# Designing a minibinder against a gpT family capsid protein

The target is a Mu-like prophage major head subunit gpT family protein from Gammaproteobacteria, possibly a single domain of it.

Target sequence: GKSVSNKGTKKLKVGSLAEAKASYGTARTAMRSLKDDEGASLKIRPNLLVVPPALEDDANYLMTAGKFPDGTPNPYRNTAEVLVMPELASDSAWFLFDTTKPVKPLIYQLRKKP

The binder began as a 78-residue design with three helices.

Starting sequence: SEVEHDLILAQFMVRLLQFKKMSKKEQRKYWKKIKKKYHEAKKKIKKRSPRAYRILRRNMLRIARVLYGEDADDSDID

The two are predicted to dock like this:
């Protein structure tokens, strides 16, 4: 089955609704649209945004601000908790997870994929 | 790739957070299961891939530190 976690495919940008929608919103919608092999919804509810320190301020802004700088309401407020991971090698990669669904159990990371 | 490595790290951290939120009873049950799987996996990979073994061991120690404190060591995971 598909992983219930997604890597963001565009740089996280939060300066406007258009930018936030194109980056964070696209990843969130993709995860919420995931289906099993029979076409039934997996009911993914992304709730954790993982970022490197370079994106901490932007991620926190996106999750807490009521409005974008131009006054447009922020629909992504409170949609995820932010986890800052200094261990990430990239300054720009970011990830969205649903912590209520399996993200490969800890024992699965001990398996080697061919 | 750098991003694939970062994804693996993020996935492990999410699993660790899930483990931390378990009750002590659930943590102990889960720990017994992953120690058994660790022991089985260790036999398979220690000679074939020392790098994979080091990663496996590091991750087991991180979990052990949740249970036994920051001074957990190999005696806690073997």
């Amino acid at each position: 089955g598909k992983s219930v976690s997604n890597k963001g495919t565009k740089k996280l940008k939060v300066g406007s609704l258009a930018e936030a929608k194109a980056s964070y919103g696209t990843a969130r919608t993709a995860m919420r649209s995931l289906k099993d092999d029979e076409g039934a919804s997996l009911k993914i509810r992304p709730n954790l945004l993982v970022v490197p320190p370079a994106l901490e301020d932007d991620a926190n802004y996106l999750m807490t601000a009521g409005k974008f700088p131009d006054g447009t309401p922020n629909p992504y407020r409170n949609t995820a908790e932010v986890l800052v991971m200094p261990e990430l090698a990239s300054d720009s990669a970011w990830f969205l997870f649903d912590t209520t669904k399996p993200v490969k159990p800890l024992i699965y990371q001990l398996r080697k994929k061919p | 790739s750098e991003v694939e490595h970062d994804l693996i790290l993020a996935q492990f951290m999410v699993r660790l957070l899930q483990f931390k939120k378990m009750s002590k009873k659930e943590q102990r049950k889960y720990w017994k299961k992953i120690k058994k799987k660790y022991h089985e996996a260790k036999k398979k990979i220690k000679k074939r891939s020392p790098r994979a073994y080091r990663i496996l061991r590091r991750n087991m120690l991180r979990i052990a530190r949740v249970l036994y404190g920051e001074d957990a060591d190999d005696s806690d995971i073997d």

The site on the target combined largely hydrophobic strand residues (L48, V50, L83, M85, F95, F97) with two loop regions, around E87–A93 and D98–Q109. All structures and binding outcomes here were predicted by computation, and none was measured. Each mutant was compared with the current lead, initially the starting design.

## Helices 1 and 3 and the target's loops

What L56F produced was essentially unaltered predicted binding. In helix 3, the leucine had made no steady contact with the target, whereas the phenylalanine reached target I107. One extra hydrophobic contact was apparently too little to matter, and the lead stayed.

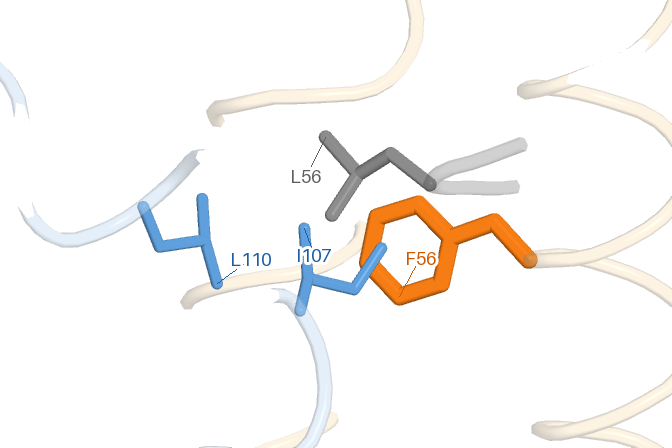
L56F near target I107 and L110, with the old side chain in gray, the new one in orange and target residues in blue. In every panel, a dashed line is a polar contact in that particular model; the text goes by what most predictions agree on, which may be fewer bonds.

According to the structural model, I63W left binding about the same. The isoleucine had rested against target L106, but the bulkier tryptophan found no stable partner. The binder shifted, bringing its R51 and I55 to target E87, which perhaps offset the loss. The mutation was not kept.

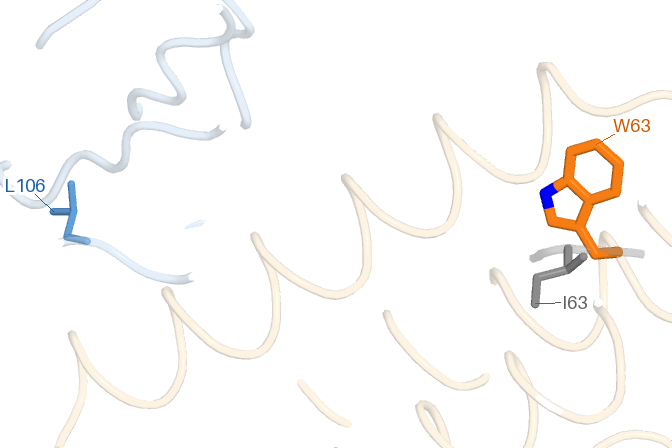
I63W beside target L106.

Owing to D6E/M13Q, the modelled complex weakened. In helix 1, E6 retained the aspartate's hydrogen bonds to the backbone of target A89 and S90, and Q13 lay against target M85 as the methionine had. However, binder E2 lost its contacts with A89 and S90. The longer acid may have disturbed this end of the helix, though either mutation could have been responsible.

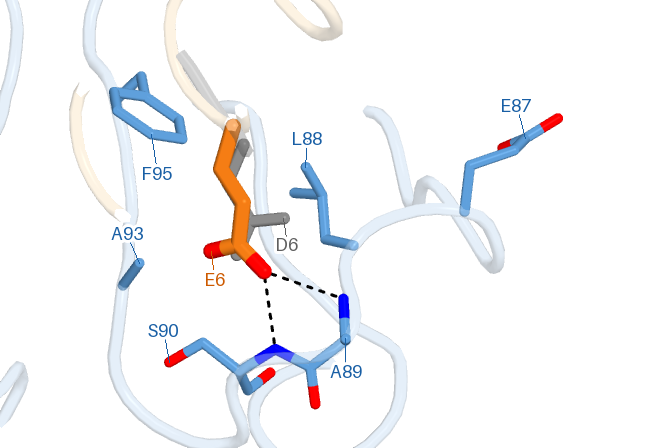
D6E beside target L88, A89, S90 and F95.

What Q18H produced was tighter predicted binding. The glutamine's hydrogen bond to the backbone of target T99 gave way to packing against target P102, a plausible partner for a flat ring. The binder also moved, placing L7 against target I107, and Y30 and K33 against target V103, so the gain may have come from the overall repositioning. This mutant became the current lead.

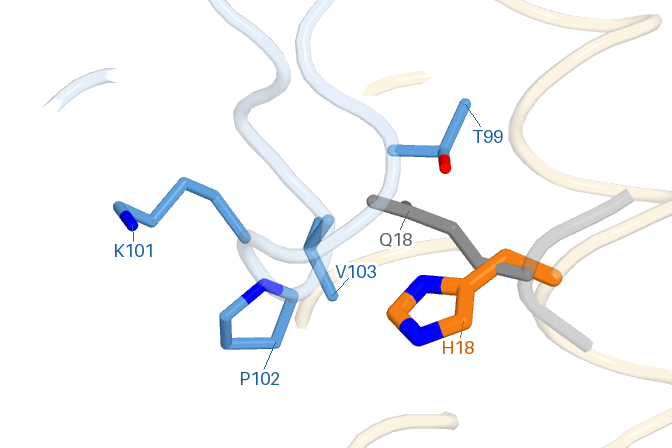
Q18H among target T99, K101, P102 and V103.

In the model, N59F decreased binding. Neither side chain at this helix 3 position touched the target steadily. The binder shifted and gained a salt bridge from R62 to target E87, but its L7, H18 and Y30 lost contacts that had arrived with Q18H, which probably cost more.

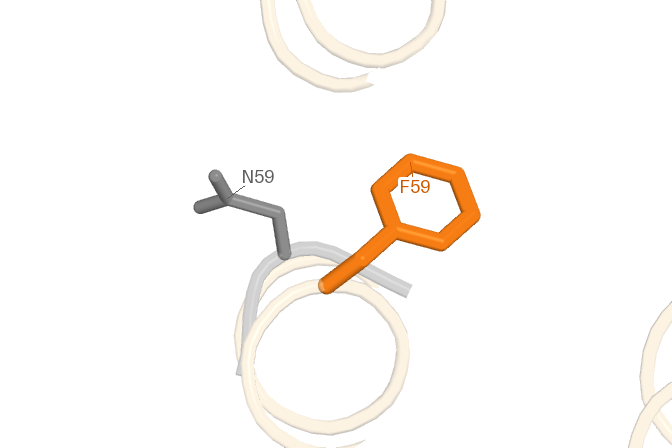
N59F, with no target residue close enough to be drawn.

With K37L/N59F, the predicted complex strengthened. In helix 2, K37 had sat near another positive charge, target K104; the neutral leucine made no steady contact. This time F59 lay against target M85 and E87, and binder R51 reached target A89. Since N59F alone had hurt the same lead, K37L made the difference in this pairing, perhaps by relieving repulsion so that the ring could settle. The current lead became Q18H/K37L/N59F.

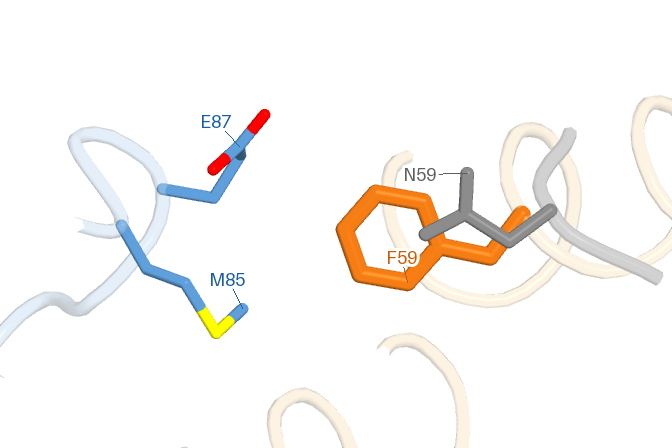
N59F beside target M85 and E87.

## Helix 1 along the target's strands

What E2Y/L7F/A10V produced was weaker predicted binding. Y2 kept the glutamate's contact with target A89 but not with S90. F7 added target F97 to the leucine's F95 contact, and V10 reached target V50 and M85 as well as both phenylalanines. Binder V3, however, left F95. Larger side chains may have crowded a close-fitting surface, but the three effects could not be separated.

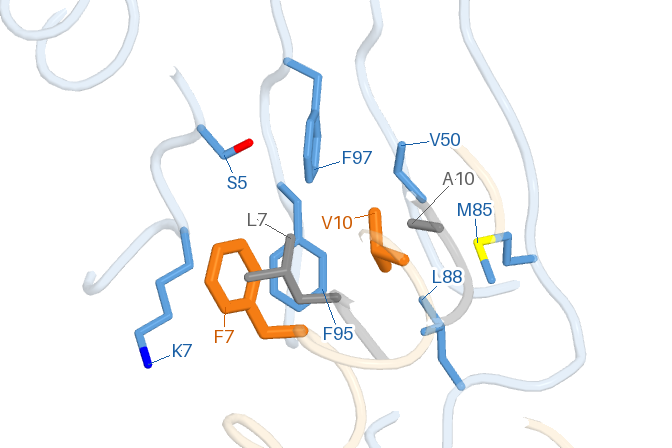
A10V and L7F near target V50, M85, F95 and F97.

According to the structural model, D6A decreased binding sharply. The aspartate had touched target L88, A89 and F95 while hydrogen-bonding to the backbone of A89 and S90. Alanine kept only the F95 contact, and binder E2 and V3 lost their hold on the same loop. A carboxylate is well suited to accepting hydrogen bonds from exposed backbone NH groups, and this one seemed to anchor the start of helix 1.

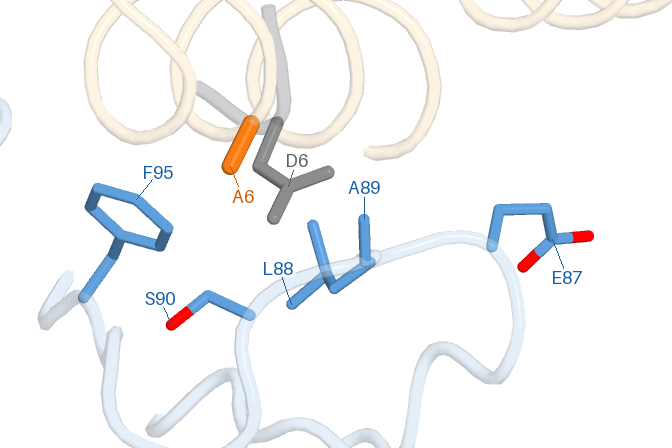
D6A beside target L88, A89, S90 and F95.

Owing to L9M/V14I, the modelled complex weakened greatly. M9, like the leucine, only grazed target M85 and E87, while I14 added target L48 to the valine's F97 contact. The binder shifted, and its R51 lost both target A89 and a hydrogen bond to the backbone of E87. Two conservative mutations thus accompanied losses far away, for reasons the local contacts did not explain.

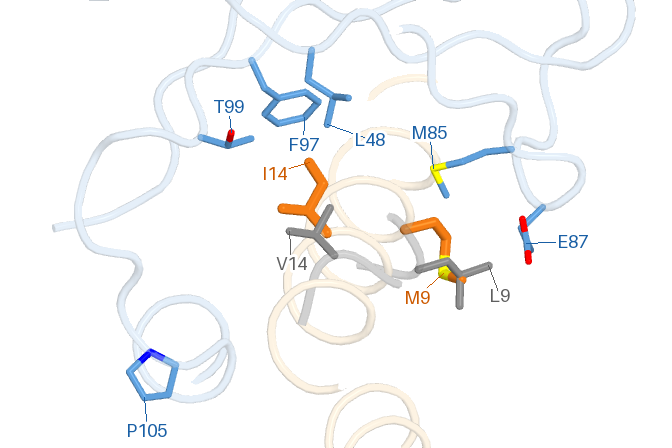
V14I and L9M near target L48, M85, E87 and F97.

What M13R/H18Q/D76Y produced was tighter predicted binding. R13 covered target L83 as well as the methionine's partner M85; arginine's long stem can lie on hydrophobic residues while its charge stays in water. The restored Q18 traded target P102 for hydrogen bonds to the backbone of T99 and K101, and binder I34 gained target V103. Loop position 76 had no steady contact before or after. No single mutation could be credited, and the earlier advantage of H18 may have depended on its setting. The current lead was now the starting design plus M13R/K37L/N59F/D76Y.

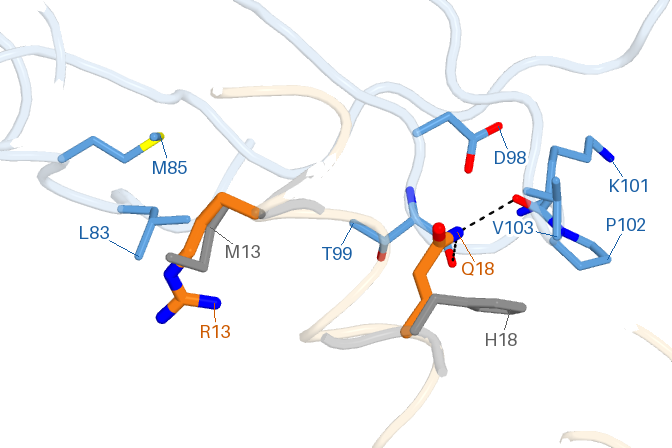
H18Q and M13R near target L83, M85, T99 and K101.

In the model, A10W greatly decreased binding. The alanine had nestled against target F95 and F97, whereas the mutant could not be placed on the target with any confidence. Most likely, the large indole had no room where the helix ran so close to the strands.

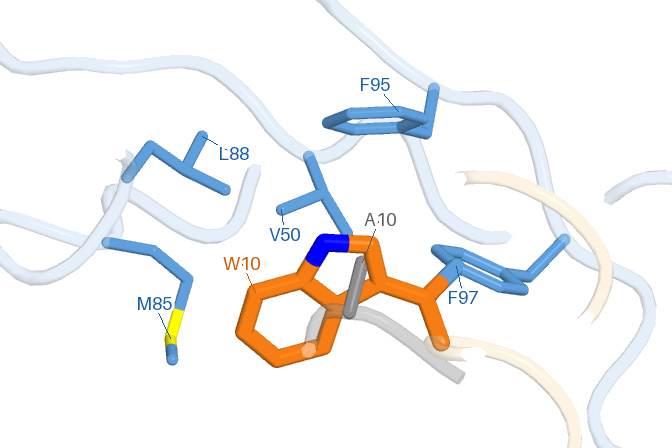
A10W with target V50, M85, F95 and F97.

With D6E/L17K/F59H, the predicted complex weakened markedly. K17 turned the leucine's glancing touch on target L48 into a fuller contact and formed a salt bridge with target E81. But E6 lost target F95 and the hydrogen bond to S90, and the more polar H59 only brushed target M85 and E87. The binder shifted, and its E2 and V3 left their loop. The new salt bridge apparently could not repay these losses.

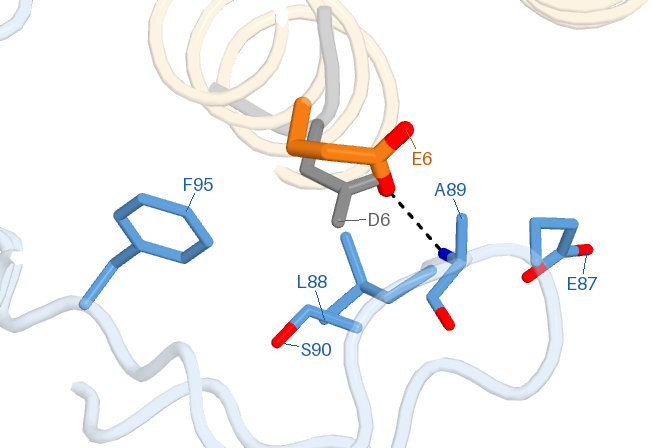
D6E near target L88, A89, S90 and F95.

What L7W produced was little change in predicted binding, and the lead stayed. The tryptophan kept target F95 and exchanged target I107 for Q109, with small rearrangements around binder Q18 and I34. Unlike position 10, position 7 seemed to have space for a large ring, though it gained nothing from one.

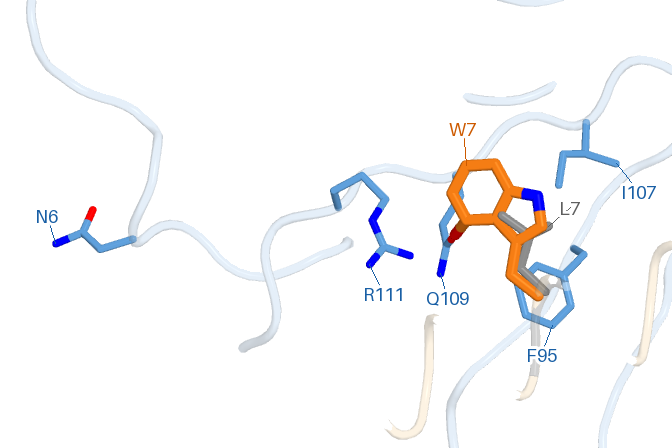
L7W among target F95, I107 and Q109.

According to the structural model, L7V/A10F/K33D decreased binding. The shorter V7 kept target F95 but lost I107, and F10 added target V50 to the alanine's contacts. In helix 2, D33 swapped the lysine's packing on target V103 for a salt bridge with K104. Binder E2, V3 and D6 each lost a contact. Crowding at position 10 would fit the earlier mutants, but was not isolated here.

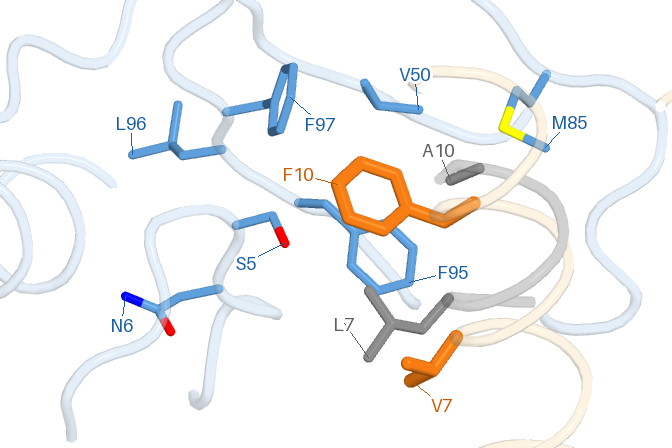
A10F and L7V near target V50, M85, F95 and F97.

## Helix 2 and its neighbours at the interface

Owing to I34V/I55L, the modelled complex weakened greatly. Position 34 moved from target V103 to P105, and L55 lost the isoleucine's contact with target E87. As the binder shifted, its R51 lost the hydrogen bond to E87 and its F59 left target M85. One or both isoleucines probably helped seat helices 2 and 3.

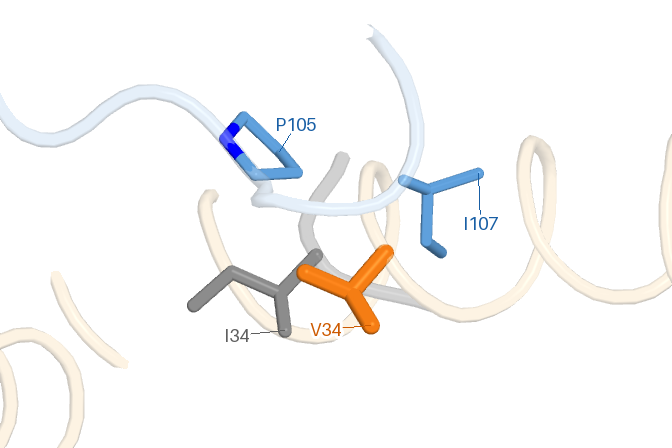
I34V near target P105 and I107, with the old binder laid onto the new pose.

What D6Y/Q11L/R13E produced was far weaker predicted binding, with no reliable placement of the binder. The mutations replaced the aspartate at the target's A89–S90 loop, the glutamine against target F97 and I107, and the arginine over target L83 and M85. Losing D6 might have been enough, given D6A, but there were no trustworthy new contacts to examine.

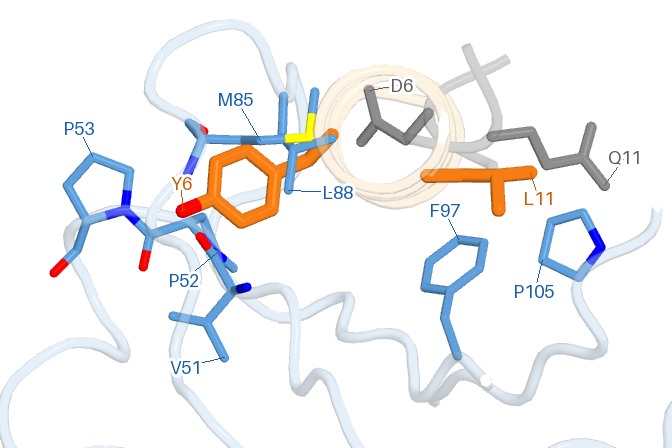
D6Y and Q11L laid onto the earlier design's pose, near target V51, P52, P53, M85, L88 and F97.

In the model, I34A decreased binding sharply. The isoleucine had rested on target V103, while the alanine only skimmed target I107. The binder shifted, Y30 also left V103, and R51 and I55 lost target E87. This single mutation suggested that hydrophobic bulk at position 34 supported the pose well beyond its own contact.

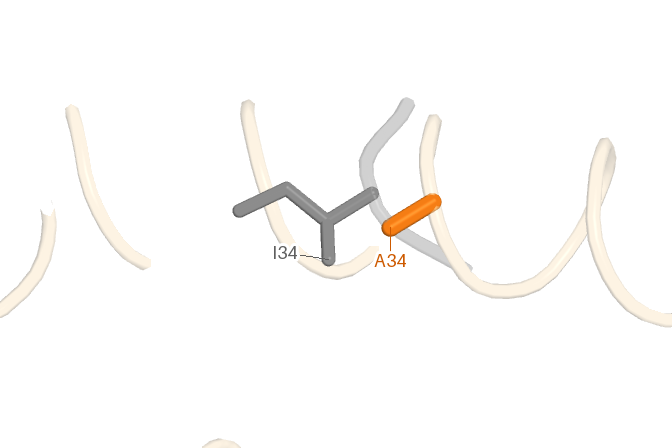
I34A, with the old binder laid onto the new pose and no target residue close enough to be drawn.

With D6Q/R13Y, the predicted complex weakened greatly. Y13 covered target L83 and M85 as the arginine had. Q6 preserved the aspartate's packing and its hydrogen bond to target A89, but lost the one to S90, and binder E2 and V3 again left the loop. The pattern pointed to position 6, although Y13 may have contributed.

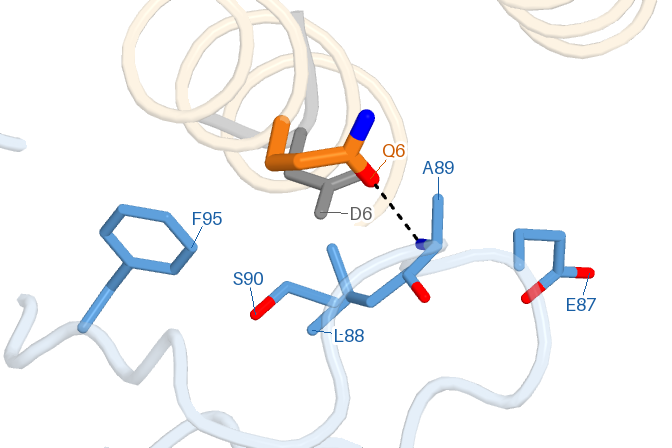
D6Q beside target L88, A89, S90 and F95.

## The interface as a whole

The best design was M13R/K37L/N59F/D76Y. It was predicted to bind far better than the starting design, with a confidently modelled interface.

Final sequence: SEVEHDLILAQFRVRLLQFKKMSKKEQRKYWKKIKKLYHEAKKKIKKRSPRAYRILRRFMLRIARVLYGEDADDSYID

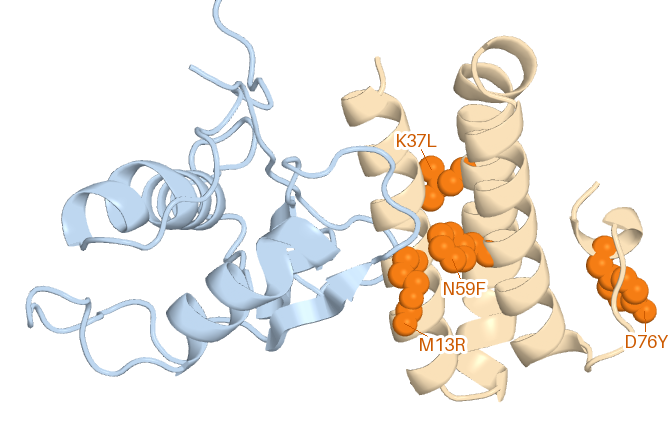
The final complex, with the target in pale blue, the binder in pale orange and side chains that differ from the start as orange spheres.

The predictions favored a helix lying close along target F95 and F97, with alanine at binder position 10, flanked by L7, Q11 and V14. Position 7 also tolerated tryptophan. They favored aspartate at position 6, hydrogen-bonded to the backbone of target A89 and S90, with binder E2 and V3 alongside. Every mutant that replaced D6 or enlarged A10 fared worse, although only D6A and A10W were tested alone.

Around this core, the predictions favored isoleucine at position 34 against target V103. The best design also placed a long side chain, R13, over target L83 and M85, and a hydrogen-bonding Q18 at target T99 and K101. Its R51, I55 and F59 gathered around target E87, with F59 helpful only in company with a neutral L37 in place of lysine.

The changes to avoid were replacing D6, adding bulk at position 10, shrinking I34 and, probably, placing positive charge near target K104. New hydrophobic contacts or salt bridges did not improve predicted binding in mutants that gave up the established anchors.